# Editing a nanobody against a PilT domain protein

The site on this PilT domain protein from Methanomicrobiales posed a mixed chemical problem. Its helices placed hydrophobic I45, L49 and I67 beside charged E44, D48 and K52, while its loops offered acidic D70 and exposed backbone from N82 to E88. A binder had to cover the greasy patch without stranding the polar groups around it.

Target sequence: MFNTSIITNIEFLGWSGHTETGYRKAVEFMSYSRIFSLNKEISEITIDLRRKYKIKLPDAVIAATAINYDLNLITRNEGDFNNIHGLEIYNPFI

Starting nanobody: DVQLQASGGGSVQAGGSLRLSCVASQNISNIPRMGWYRQVPGSQRERVALIFNDLTHYAGSVEGRFTISRDNAKNSIYLQMNNLKPEDSAVYYCRAIDRRGYWGQGTQVTVSS

Predicted complex (target, then binder):
Amino acid sequence: MFNTSIITNIEFLGWSGHTETGYRKAVEFMSYSRIFSLNKEISEITIDLRRKYKIKLPDAVIAATAINYDLNLITRNEGDFNNIHGLEIYNPFI
Amino acid sequence: DVQLQASGGGSVQAGGSLRLSCVASQNISNIPRMGWYRQVPGSQRERVALIFNDLTHYAGSVEGRFTISRDNAKNSIYLQMNNLKPEDSAVYYCRAIDRRGYWGQGTQVTVSS
């Protein structure tokens, strides 16, 4: 079981390029994860990040979720997050 | 690397108070994320308080009783623990996170009924 933001779930399952079979497999894959919804605490952190950094809203929610629940952020796209202090990032491809 | 030293633990009766201190080896004014954690033997460490920039968040089991704060001039963070309960007995650790996480050594808190 792994931890994900509701933003990650929406972006992954909502990709318009899925075939019907691919979508069903993606849903099954996400069923093995814990999905963290947006709440007041995550919103507060998201607002703080958006005020301090030039970061898009989806990425700010992802980062805030990791901070709120004391998680490492796993990403291939370190460049989107590297400037954020207080965020632990793990890139398994380096 | 940031060195952290936690202190202020001890034994108290239920309903009592303690104040934990955590002193850092370097200036903490630019470290945005700090927290207090606790661990009962046989369990994982759990975060009880977070300070992220100007925001503070608490675990539900301690909200209203514990207060995290920091004093940048003293390179310190604190945990004020009021109305202590036996279930608050644990080893308490401070943590600081800039790009990496750093742990302090623990300080024991024992609350007797």

The structures were modelled, so every effect on binding is a prediction rather than a measurement. Numbering is sequential along each chain, and all edits were on the binder.

## R33N, I97V, R99G

Binder R33 formed a salt bridge with target D70, I97 packed on target G86 and E88, and R99 hydrogen-bonded to the target's N82 backbone. Predicted affinity for this variant was lower than for the start.

N33 kept a backbone bond to target G86 but lost the salt bridge, and V97 still packed. G99 only grazed the loop, while binder D98 lost its side-chain hold on target H85. Weaker loop anchoring may explain the drop.

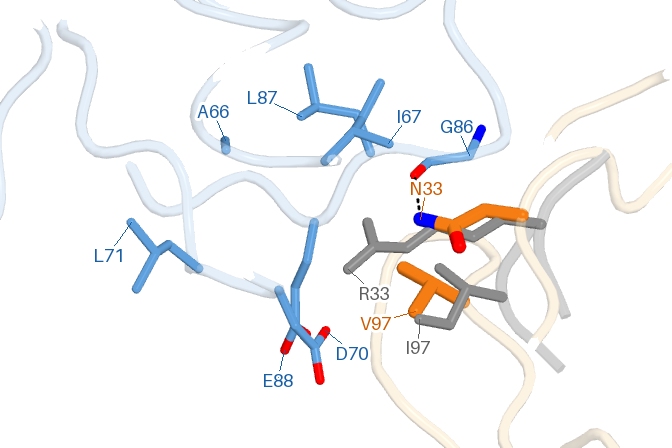
R33N and I97V near target D70, G86 and E88, with old side chains gray, new ones orange and target residues blue. Only one of the repeated predictions is pictured each time, with dashes for its possible hydrogen bonds; the text follows the consensus of the predictions, so the two can differ.

## P32L, F52H, N53S

Binder P32 rested on target H85 and G86, F52 covered target I45, L49 and I67, and N53 hydrogen-bonded to target D48. With these edits, the binder was predicted to bind far worse.

No reliable pose emerged. Histidine may have been too polar for the hydrophobic patch, and serine too short to reach the acid.

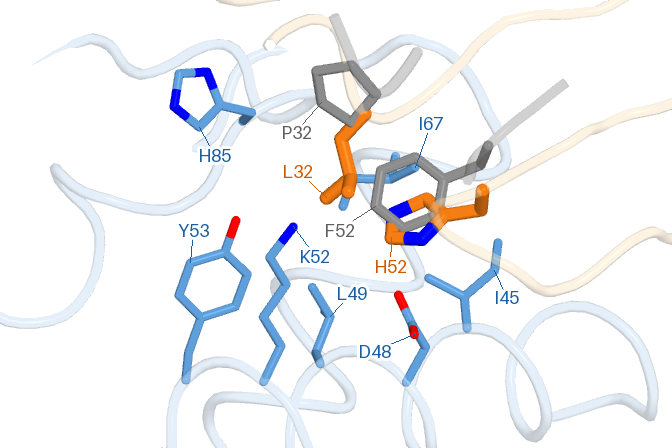
F52H and P32L near target I45, L49, I67 and H85.

## N53G, L55W

Binder N53 also leaned on target K52, and L55 packed on target E44 and I45. There was reason to expect much weaker binding from this pair.

The complex could not be placed with confidence. Glycine removed a hydrogen-bonding side chain, and tryptophan may have crowded the helix.

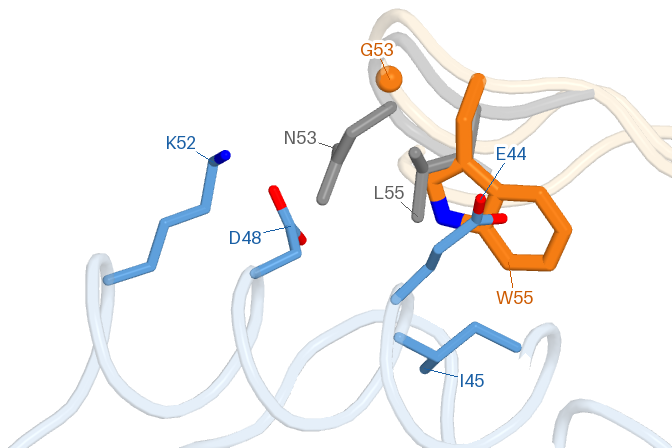
L55W and N53G overlaid on the earlier pose, near target E44, I45 and D48.

## L50Y, R95V, D98N

Binder L50 brushed target I67, R95 formed salt bridges with target D70 and E88, and D98 bonded to the target's H85–L87 stretch. Here, predicted affinity fell steeply.

The binding geometry was uncertain. Valine cannot pair with acids, making R95V a plausible cause, though it was not isolated.

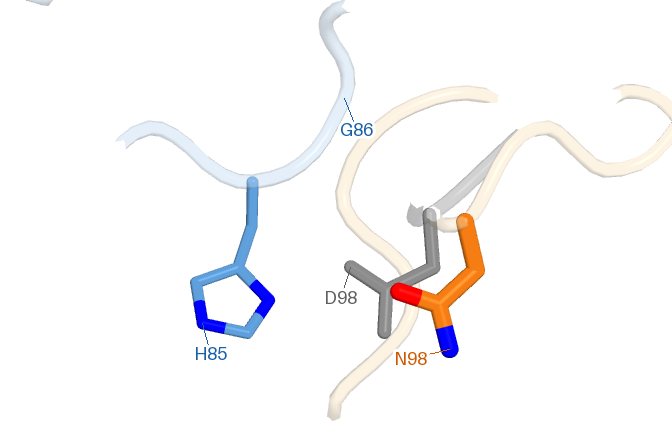
D98N overlaid on the earlier pose, near target H85 and G86.

## L55I, R99K

Binder L55 lay against target E44 and I45, and R99 bonded to the target's N82 backbone. Modelled affinity was higher than for the start, so this variant became the running best.

I55 extended its packing to target D48, and K99 kept the backbone bond while adding packing on target H85. Both conservative edits appeared to refine the fit without changing the chemistry.

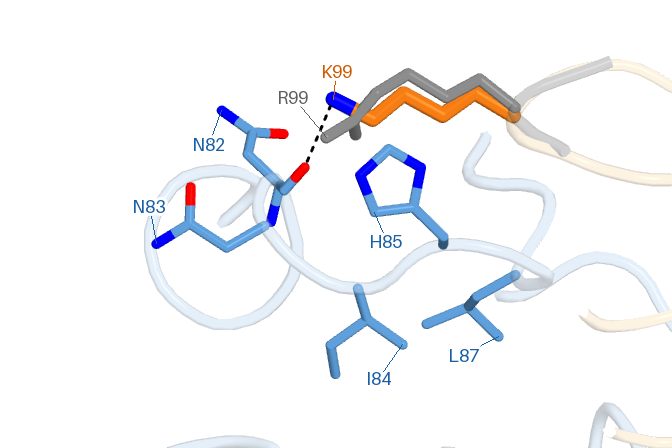
R99K near target N82 and H85.

## P32Q, I97T

Binder P32 packed on target H85 and G86, and I97 on target G86 and E88. With both edits made, the binder was expected to bind far worse than the running best.

Q32 gained hydrogen bonds to target Y53 and the H85 backbone. T97 bonded to target D70 but gave up its loop packing, and binder R33 lost its bond to target G86. The new bonds perhaps failed to repay those losses.

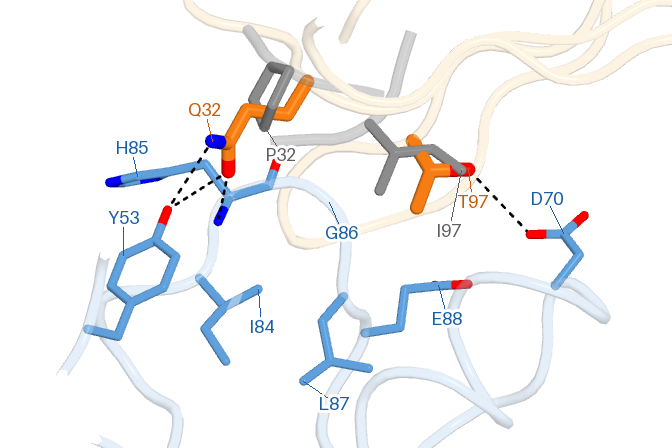
P32Q and I97T near target Y53, D70, H85 and G86.

## P32Q, R33N, G101F

Binder P32 sat on target H85 and G86, R33 paired with target D70, and G101 made a backbone bond to target E88. The model gave reason to expect stronger binding, and all three edits joined the running best.

Q32 bonded to target Y53 and the backbone of N83, H85 and G86. N33 held target G86, and F101 packed on target E88. Binder N53 gained a bond to target Y53, and binder D54 a salt bridge with target K52.

These gains apparently outweighed lost salt bridges from binder 33 to target D70 and binder R95 to target E88. P32Q and R33N had each appeared in a losing variant, so their company evidently mattered.

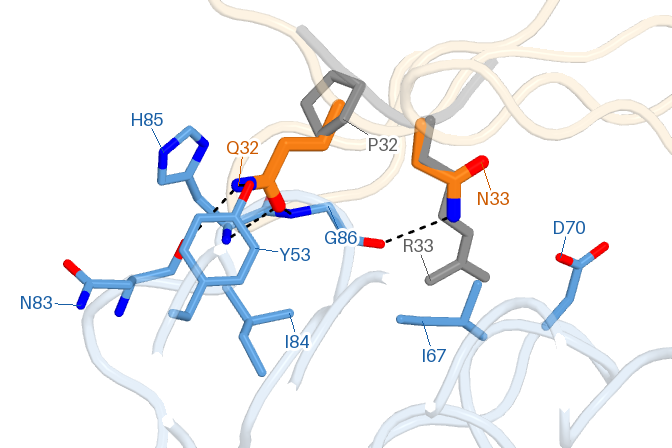
P32Q and R33N near target Y53, N83, H85 and G86.

## H57L, K99L

Binder H57 packed on target E41 and I45 and hydrogen-bonded to E44, while K99 held target H85 through packing and a backbone bond. Under these edits, computed affinity dropped sharply.

No dependable pose was found. Leucine cannot replace histidine's hydrogen bond, and it probably suited the polar loop poorly at binder 99.

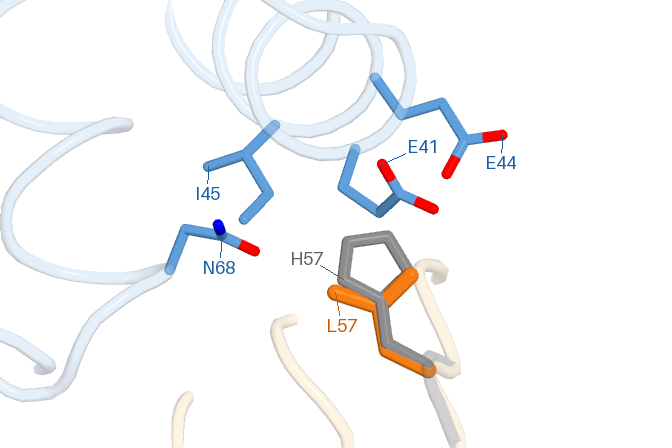
H57L overlaid on the earlier pose, near target E41, E44 and I45.

## I55L, I97V, K99G

Binder I55 packed on target E44, I45 and D48, I97 on target G86 and L87, and K99 on target H85. Predicted affinity was far below that of the running best.

The docking was unresolved. Leucine at binder 55 had been tolerated in the start, which cast more suspicion on trimming the two loop-facing side chains, as in the first variant.

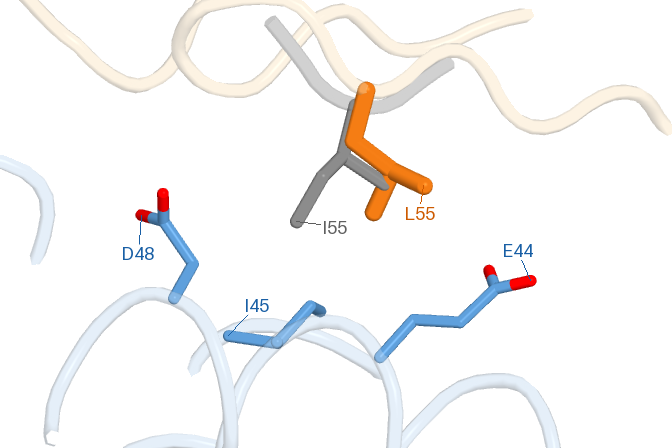
I55L overlaid on the earlier pose, near target E44, I45 and D48.

## N53S, D54N, R100P

Binder N53 bonded to target D48 and Y53, D54 paired with target K52, and R100 skimmed target E88. So edited, the binder was predicted to bind much worse.

No convincing complex formed in the model. Shortening one side chain and neutralizing its neighbor likely weakened the helix contacts, while proline may have distorted CDR3.

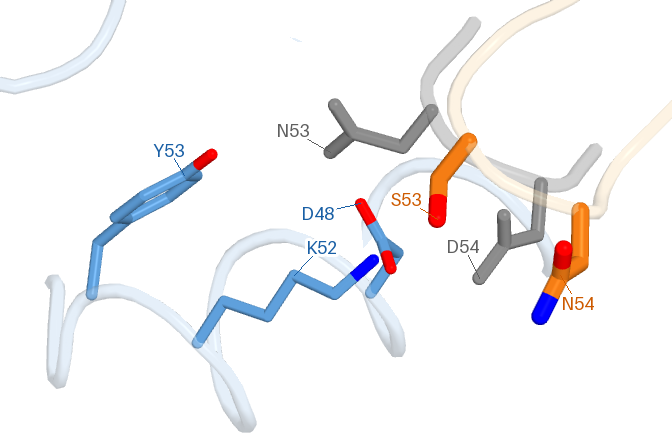
N53S and D54N overlaid on the earlier pose, near target D48, K52 and Y53.

## F52Q, R95Q

Binder F52 covered target I45, L49 and I67, and R95 formed a salt bridge with target D70. There were grounds to expect far weaker binding.

The pose was unreliable. Glutamine offers neither a broad hydrophobic face nor a positive charge, so either edit could have been responsible.

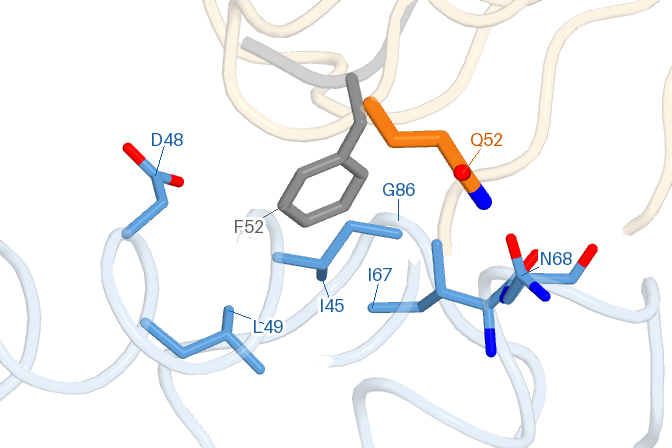
F52Q overlaid on the earlier pose, near target I45, L49 and I67.

## N33Q, K99R, F101K

Binder N33 bonded to the target's G86 backbone, K99 held target H85, and F101 packed on target E88. With these edits, predicted affinity climbed, and the variant became the running best.

Q33 preserved its predecessor's contacts. R99 added hydrogen bonds to target H85 and the N82 backbone. K101 kept the packing while bonding to target N72 and, through backbone, E88. This richer network plausibly outweighed the salt bridge lost between binder R47 and target D70.

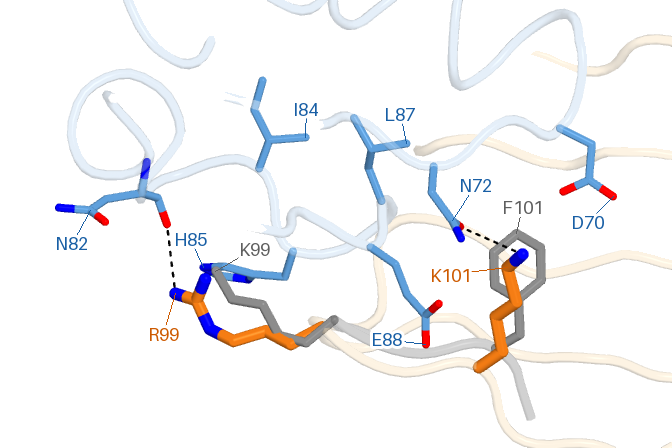
K99R and F101K near target N72, N82, H85 and E88.

## D54R, R95F, R99I

Binder D54 and R95 paired with target K52 and D70, respectively, and R99 bonded to target N82 and H85. Expected affinity was far lower than for the running best.

The model settled on no trustworthy pose. Arginine at binder 54 probably repelled the target's lysine, and the other edits removed polar anchors.

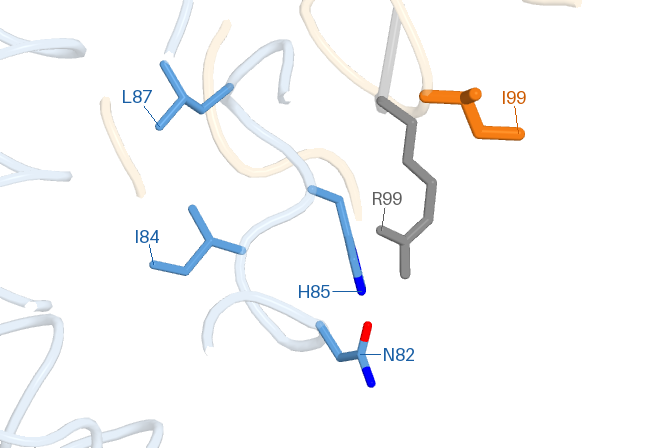
R99I overlaid on the earlier pose, near target N82 and H85.

## L50R, F52I, I55V

Binder L50 grazed target I67, F52 spanned target I45, L49, I67 and G86, and I55 packed along the target's E44–D48 stretch. With this trio, the binder was computed to bind far worse.

Its placement was uncertain. Two smaller side chains may have left the hydrophobic patch underfilled, just as a charge arrived beside it.

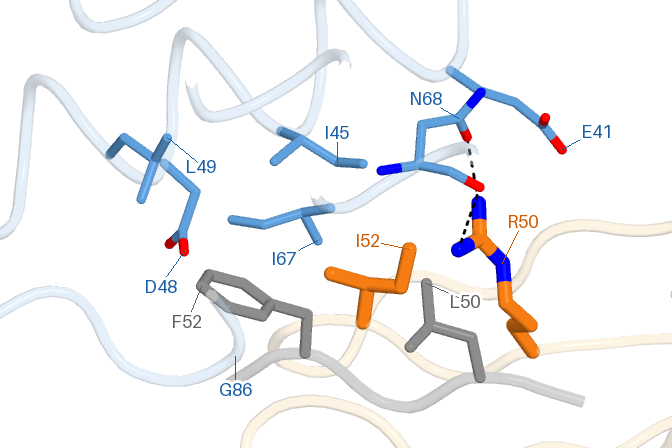
F52I and L50R near target I45, L49 and I67.

## N30P, D54T, R95K

Binder N30 lightly touched target H85, while D54 and R95 formed salt bridges with target K52 and D70. The prediction pointed to much weaker binding.

No clear pose resulted. Threonine removed a charge, and lysine may not have matched arginine's reach, though the proline could also have contributed.

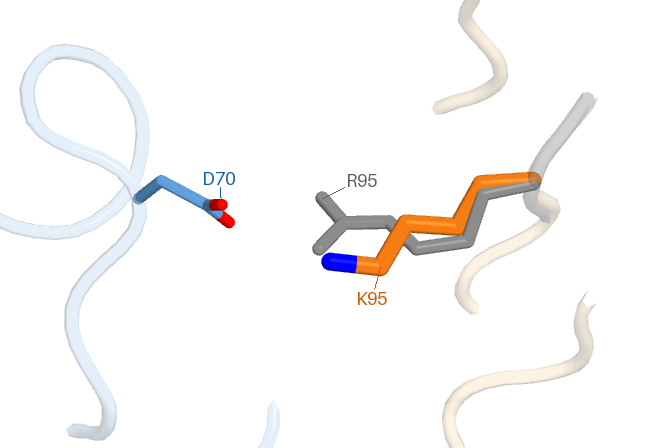
R95K overlaid on the earlier pose, near target D70.

## I97P, R100Y

Binder I97 packed on target G86 and L87, and R100 made only glancing contact with target E88. After these edits, modelled affinity fell a long way.

The interface could not be modelled confidently. Proline may have bent CDR3 away from the target loop, but no contacts were available to confirm that.

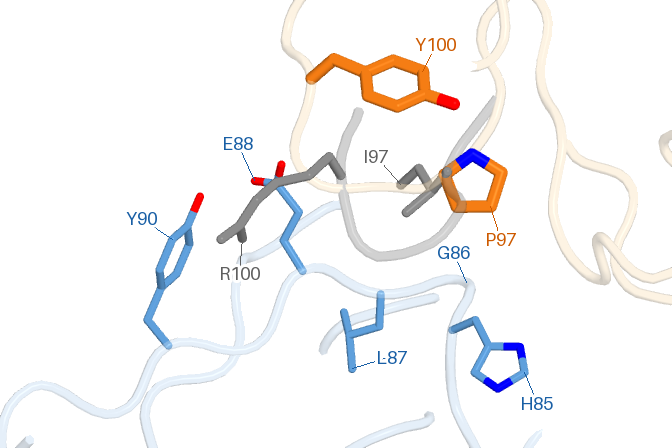
I97P and R100Y overlaid on the earlier pose, near target G86, L87 and E88.

## D54W, H57F

Binder D54 paired with target K52, and H57 hydrogen-bonded to target E44. Predicted affinity lay far below that of the running best.

The pose was again doubtful. Both edits put large hydrophobic rings opposite charged residues, probably sacrificing useful polar contacts.

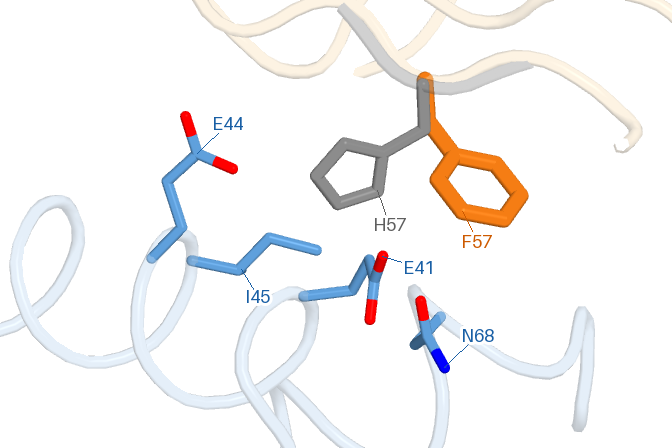
H57F overlaid on the earlier pose, near target E41, E44 and I45.

## What this target wants from a binder

The overall best carried P32Q, R33Q, L55I and G101K, with position 99 restored to arginine. Its interface was modelled confidently, and it was predicted to bind far better than the start.

Final sequence: DVQLQASGGGSVQAGGSLRLSCVASQNISNIQQMGWYRQVPGSQRERVALIFNDITHYAGSVEGRFTISRDNAKNSIYLQMNNLKPEDSAVYYCRAIDRRKYWGQGTQVTVSS

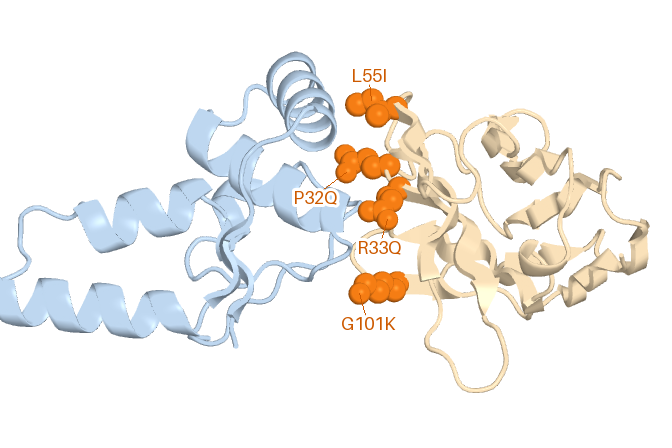
The final complex, with the target pale blue, the binder pale orange and side chains differing from the start as orange spheres.

Edits always came in groups, so preferences at single positions remain inferences. On the target's helices, the predictions favored aromatic binder F52 over I45, L49 and I67, with aliphatic I55 alongside. Around that core they favored polar partners: binder N53 for target D48 and Y53, D54 for target K52, and H57 for target E44.

At the target's loops, they favored binder R95 against D70 and hydrophobic I97 against G86 and L87. Long hydrogen-bonding side chains suited the rest, with binder Q32, Q33 and R99 reading the exposed backbone and K101 reaching target N72. Framework Y37 and R47 added bonds to target D70 and the I67–N68 backbone.

The predictions argued against shrinking or polarizing binder F52 and I97, removing the charges at 54 and 95, or placing glycine or hydrophobic residues at 53, 57 and 99 in the combinations tried.